Client: The target is the S1 motif domain of ribonuclease R from Helicobacter pylori, and the site is a patch of strands and adjoining loops. The binder is a nanobody.

Target sequence: LELLEKEFLGVVLEVKDWVVVGLKEFIGLKVLVKTNKVFKPLEKVRVTITHADLILGQVRGEITERIKEHVS

Starting nanobody: QVQLQESGGGLVQAGGSLRLSCAASGTISSNDPLGWYRQAPGKERELVAGIMSPDLLYYADSVKSRFTISRDNAKNTVYLQMNSLKPEDTAVYYCAAVDLGEDFLTYWGQGTQVTVSS

What does the site offer?

Consultant: The target presents nonpolar Leu9, Val11, Leu13, Ile27, Pro41 and Leu42 alongside charged Glu14, Lys24, Lys30, Lys44 and Glu69. Numbering is sequential along each chain, rather than following an antibody scheme. All structures and outcomes here are computed, and none is measured. Each step is compared with the parent, the best design so far.

Client: The first step changes the binder's tyrosine 58 to alanine and leucine 100 to glycine. They rest on target Pro41 and Val11, respectively.

Consultant: The variant is predicted to bind much more weakly, with no reliable docking arrangement, so the parent stays. Both edits remove nonpolar surface, which may explain it.

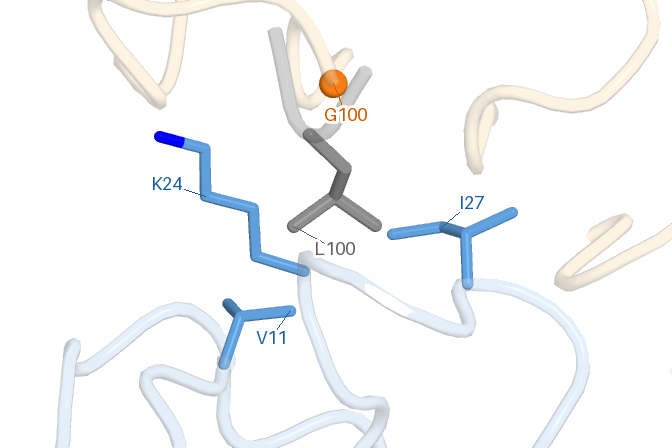
Leucine 100 to glycine near target Val11, Lys24 and Ile27, with the old side chain gray, the new orange and target residues blue. Here and below, any dashes link polar atoms that lie close in one sampled model; some don't hold up in repeat predictions, and the text doesn't count them.

Client: What about leucine 56 to arginine? This CDR2 leucine lies against target Leu13 and Glu14.

Consultant: Predicted binding is about the same, and the parent stays. Arginine keeps the Leu13 contact and forms a salt bridge with Glu14. Meanwhile, binder Asp55 loses its bridge to target Lys30, and binder Thr106 its backbone hydrogen bond to target Glu69, perhaps cancelling the gain.

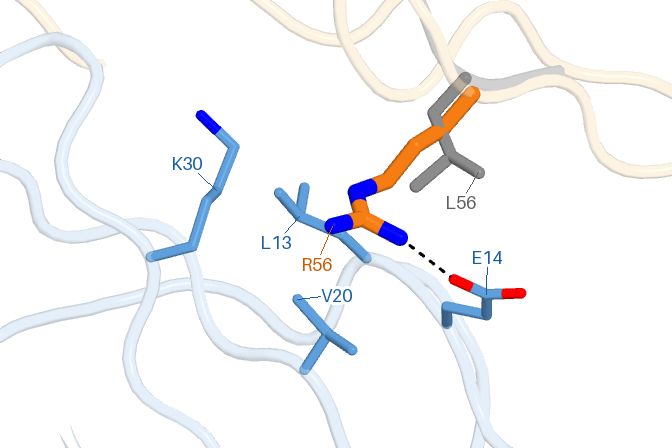
Leucine 56 to arginine near target Leu13, Glu14 and Lys30.

Client: And methionine 52 to leucine, where the methionine touches target Leu13 and Leu42?

Consultant: That is predicted to bind more weakly, so it is dropped. Leucine touches the same pair, leaving no clear local explanation, though binder Leu100 loses target Val11.

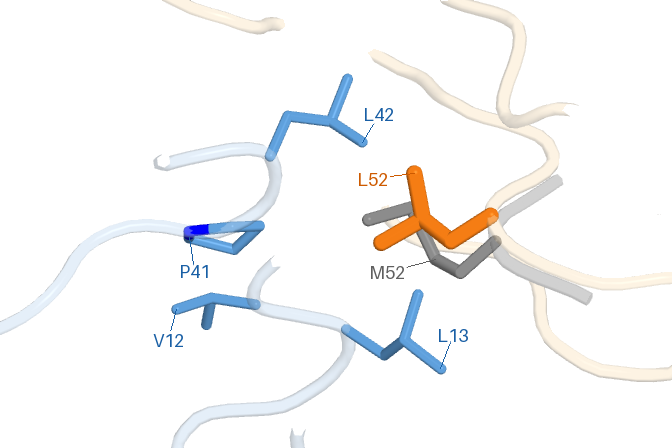
Methionine 52 to leucine near target Leu13, Pro41 and Leu42.

Client: Next come tyrosine 58 to valine, glutamate 102 to glutamine, phenylalanine 104 to tyrosine and threonine 106 to lysine. On the target, Tyr58 meets Pro41, Glu102's backbone bonds to Lys24, Phe104 covers Leu9, Gly10, Lys24 and Lys44, and Thr106 hydrogen-bonds to Lys44 and Glu69.

Consultant: The parent stays, as this is predicted to bind far more weakly and its placement is uncertain. A lysine beside target Lys44 could be repelled, but no edit is isolated.

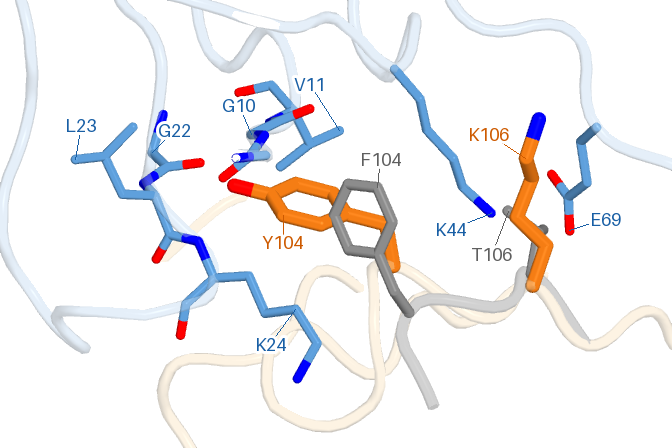
Phenylalanine 104 to tyrosine and threonine 106 to lysine near target Leu9, Lys24, Lys44 and Glu69.

Client: How about serine 53 to arginine, aspartate 55 to threonine, tyrosine 58 to phenylalanine and leucine 100 to histidine? Ser53 grazes target Lys30 and Asp55 pairs with it, while the other two meet target Pro41 and Val11.

Consultant: Again the variant is predicted to bind much more weakly, without a trustworthy model, and is set aside. Removing an acid and adding a base near Lys30 may contribute.

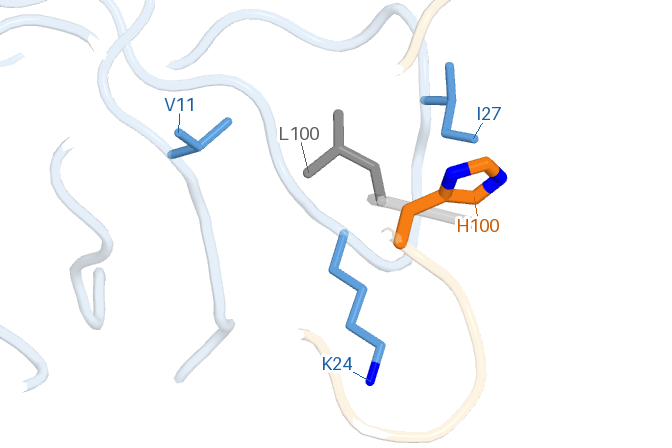
Leucine 100 to histidine near target Val11, Lys24 and Ile27.

Client: What of serine 53 to isoleucine alone, at that faint contact with target Lys30?

Consultant: It is predicted to bind more tightly and becomes the parent. Isoleucine settles against target Leu13 and Ile27. Binder Leu100 shifts from target Val11 to Ile27, which binder Asn31 releases, while binder Pro33 and Phe104 pick up Val11. The Asp55 salt bridge disappears, so burying nonpolar surface seems to outweigh it.

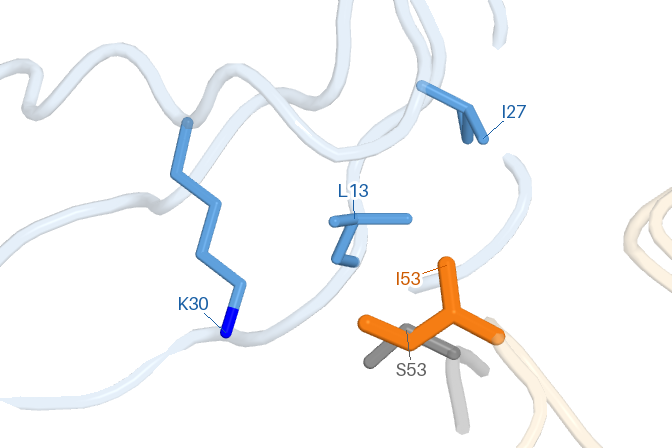
Serine 53 to isoleucine near target Leu13, Ile27 and Lys30.

Client: In CDR3, take glutamate 102 to aspartate and phenylalanine 104 to isoleucine. Glu102 now only brushes target Lys24, while Phe104 spans five target residues and bonds through its backbone to Lys44.

Consultant: This pair is predicted to bind far more weakly, with no dependable pose, and is discarded. Isoleucine may be unable to cover what the flat ring does.

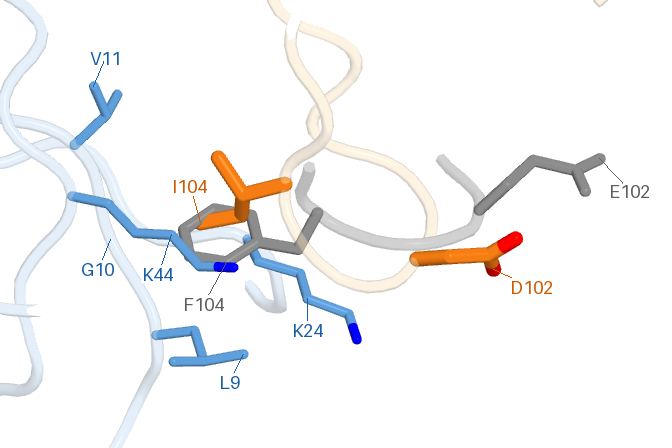
Phenylalanine 104 to isoleucine and glutamate 102 to aspartate near target Leu9, Val11, Lys24 and Lys44.

Client: And tyrosine 58 to glycine with phenylalanine 104 to leucine, at target Pro41 and that same broad patch?

Consultant: The parent holds, since the variant is predicted to bind much more weakly and cannot be placed with confidence. Losing either aromatic ring could be responsible.

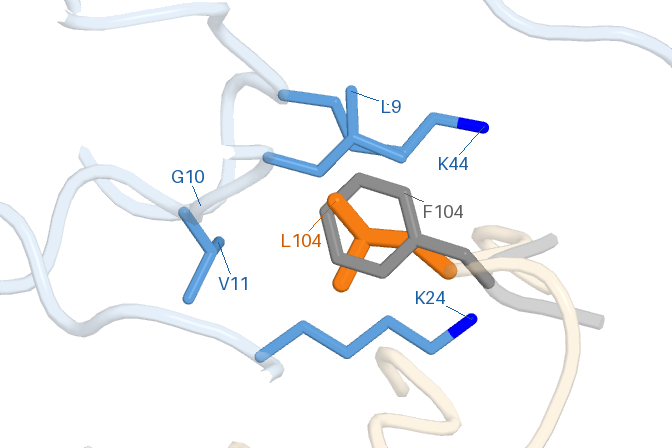
Phenylalanine 104 to leucine near target Leu9, Val11, Lys24 and Lys44.

Client: Now leucine 34 to valine and glutamate 102 to proline. They only skim target Leu42 and Lys24, respectively.

Consultant: Together they are predicted to bind more tightly, and both carry forward. Their own contacts remain marginal. Binder Phe104 gains target Ile67, while binder Pro33 loses target Val11 and binder Leu100 loses a backbone bond to target Lys24. Proline might steady CDR3, but the contacts don't settle the cause.

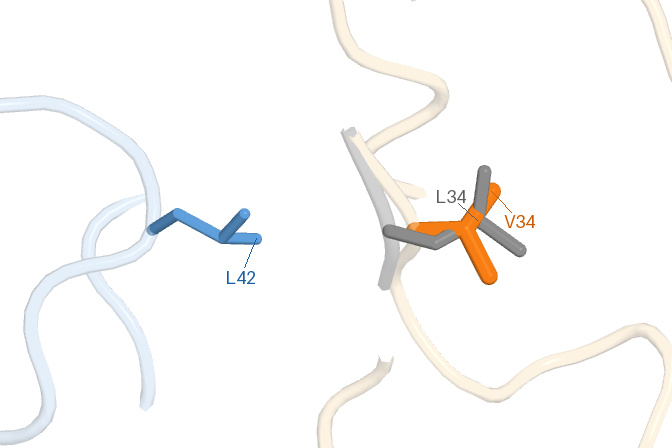
Leucine 34 to valine near target Leu42.

Client: Consider isoleucine 28 to leucine, methionine 52 to leucine, valine 98 to isoleucine and leucine 105 to proline. On the target, Ile28 has no lasting partner, Met52 meets Leu13, Pro41 and Leu42, Val98 meets Leu42 and Lys44, and Leu105 grazes Lys44.

Consultant: Predicted binding is essentially unchanged, so none is kept. Ile98 adds target Val11, and binder Leu100 and Thr106 gain packing against target Lys24 and Glu69. These gains might offset a cost from Leu52.

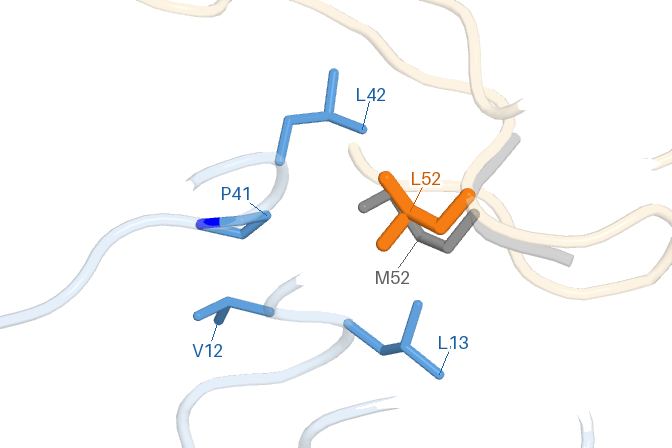
Methionine 52 to leucine near target Val12, Leu13, Pro41 and Leu42.

Client: Then tyrosine 58 to arginine, leucine 100 to alanine, phenylalanine 104 to aspartate and leucine 105 to isoleucine? They currently meet the target's Pro41, Ile27, the broad patch around Leu9 and, faintly, Lys44.

Consultant: That set is predicted to bind far more weakly, with no credible pose, and is left behind. Shrinking or charging three packing residues plausibly removes too much nonpolar contact.

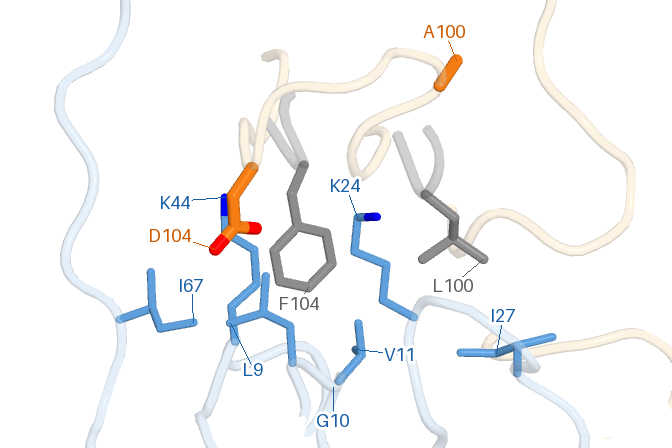
Phenylalanine 104 to aspartate and leucine 100 to alanine near target Leu9, Val11, Ile27 and Lys44.

Client: What about leucine 105 to tyrosine and threonine 106 to aspartate? Leu105 brushes target Lys44, and Thr106 hydrogen-bonds to it and to target Glu69.

Consultant: The parent stays, because these are predicted to bind more weakly. Tyr105 remains peripheral. Asp106 forms a salt bridge with Lys44 but sits near the like charge of Glu69, which may undo the benefit. Binder Phe104 also loses target Ile67.

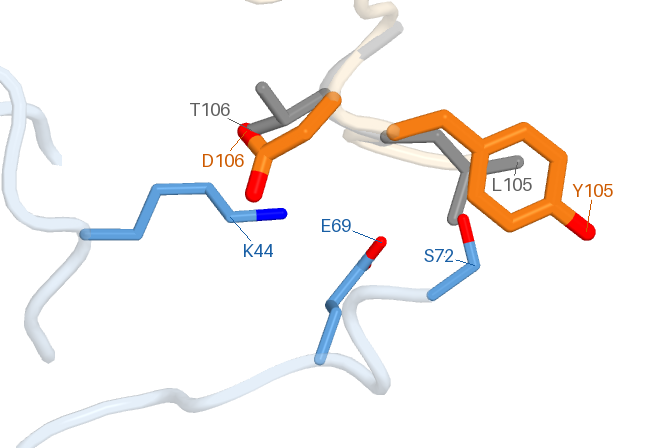
Threonine 106 to aspartate and leucine 105 to tyrosine near target Lys44 and Glu69.

Client: Next are asparagine 31 to phenylalanine, methionine 52 to proline, tyrosine 58 to phenylalanine and valine 98 to isoleucine. On the target, Asn31 skims Ile27, Met52 meets Leu13, Pro41 and Leu42, Tyr58 meets Pro41, and Val98 meets Leu42 and Lys44.

Consultant: Predicted to bind more tightly, this becomes the parent. Phe31 lies against Ile27, Pro52 keeps Leu13 and Leu42, and Phe58 keeps Pro41. Binder Ile98 and Pro33 both gain target Val11. Fuller nonpolar coverage is a likely reason, though no single edit can take the credit.

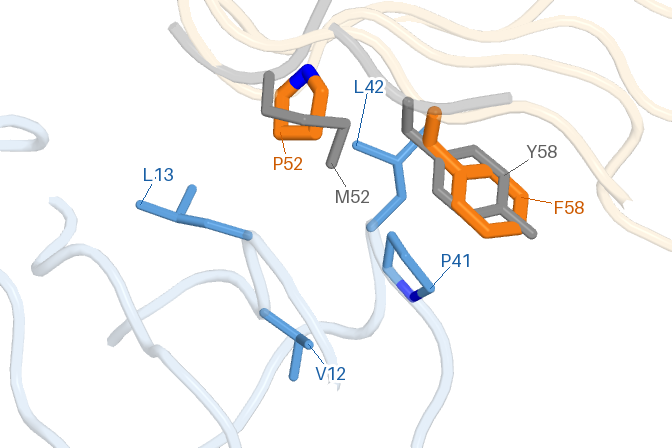
Methionine 52 to proline and tyrosine 58 to phenylalanine near target Leu13, Pro41 and Leu42.

Client: And glycine 35 to tyrosine with leucine 100 to glutamate? Gly35 grazes target Leu42, and Leu100 rests on target Ile27.

Consultant: They are predicted to bind much more weakly, with the pose in doubt, and are dropped. Tyrosine may crowd the interface, or glutamate may suit Ile27 poorly.

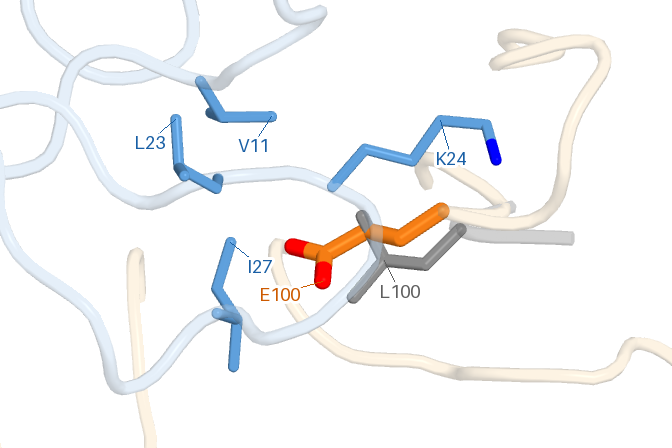
Leucine 100 to glutamate near target Val11, Lys24 and Ile27.

Client: How about phenylalanine 58 to leucine and proline 102 to leucine? The first sits on target Pro41, and the second brushes target Lys24.

Consultant: This variant is predicted to bind far more weakly, so the parent remains. Leu58 still touches Pro41, but Leu102 has no steady partner. Binder Pro52 and Ile98 lose target Leu42, and binder Leu56 loses target Leu13, suggesting a wider loosening.

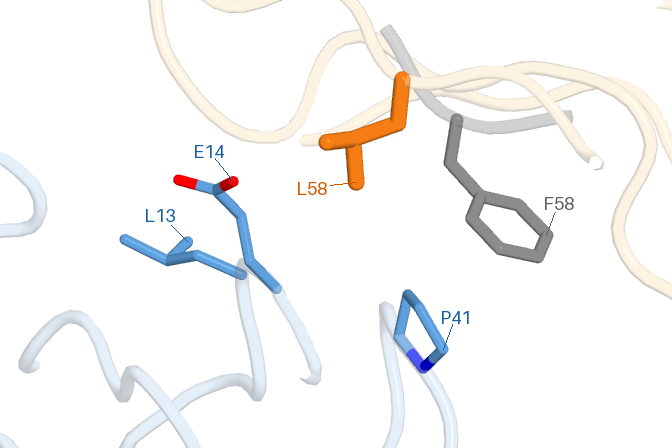
Phenylalanine 58 to leucine near target Leu13, Glu14 and Pro41.

Client: And proline 102 to phenylalanine alone, at that light contact with target Lys24?

Consultant: It is predicted to bind more weakly and is not kept. The ring finds no lasting partner, binder Phe31 and Ile53 lose target Ile27, and binder Tyr37 loses target Leu42. Proline may therefore help by shaping the loop.

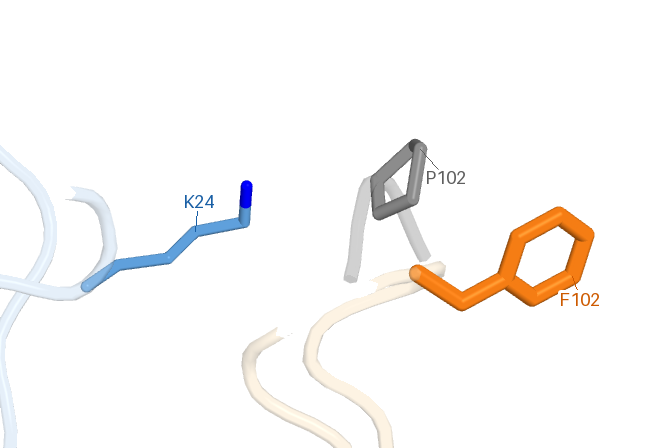
Proline 102 to phenylalanine near target Lys24.

Client: Which design is best overall?

Consultant: The parent carrying Phe31, Val34, Pro52, Ile53, Phe58, Ile98 and Pro102. It is predicted to bind much more tightly than the start, with a confidently modelled interface.

Final nanobody: QVQLQESGGGLVQAGGSLRLSCAASGTISSFDPVGWYRQAPGKERELVAGIPIPDLLFYADSVKSRFTISRDNAKNTVYLQMNSLKPEDTAVYYCAAIDLGPDFLTYWGQGTQVTVSS

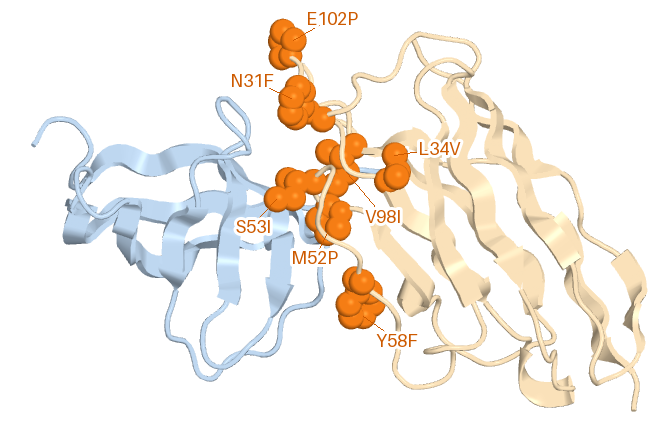
The final complex, with the target pale blue, the binder pale orange and side chains differing from the start as orange spheres.

Client: So what does this target want?

Consultant: The predictions favor broad nonpolar coverage. Binder Ile53 spans target Leu13 and Ile27, with binder Phe31 and Leu100 also on Ile27. Binder Pro33, Tyr37, Pro52 and Ile98 together cover target Val11 and Leu42. They also favor an aromatic at binder position 58 against target Pro41, phenylalanine at 104 across the Leu9 patch, proline at 102, and neutral threonine at 106 between target Lys44 and Glu69.

They argue against shrinking or charging binder positions 58, 100 and 104, although those edits always come with others. Avoid replacing Pro102 with a bulky side chain, and avoid trading packing for salt bridges, since neither variant with a new bridge improves predicted binding.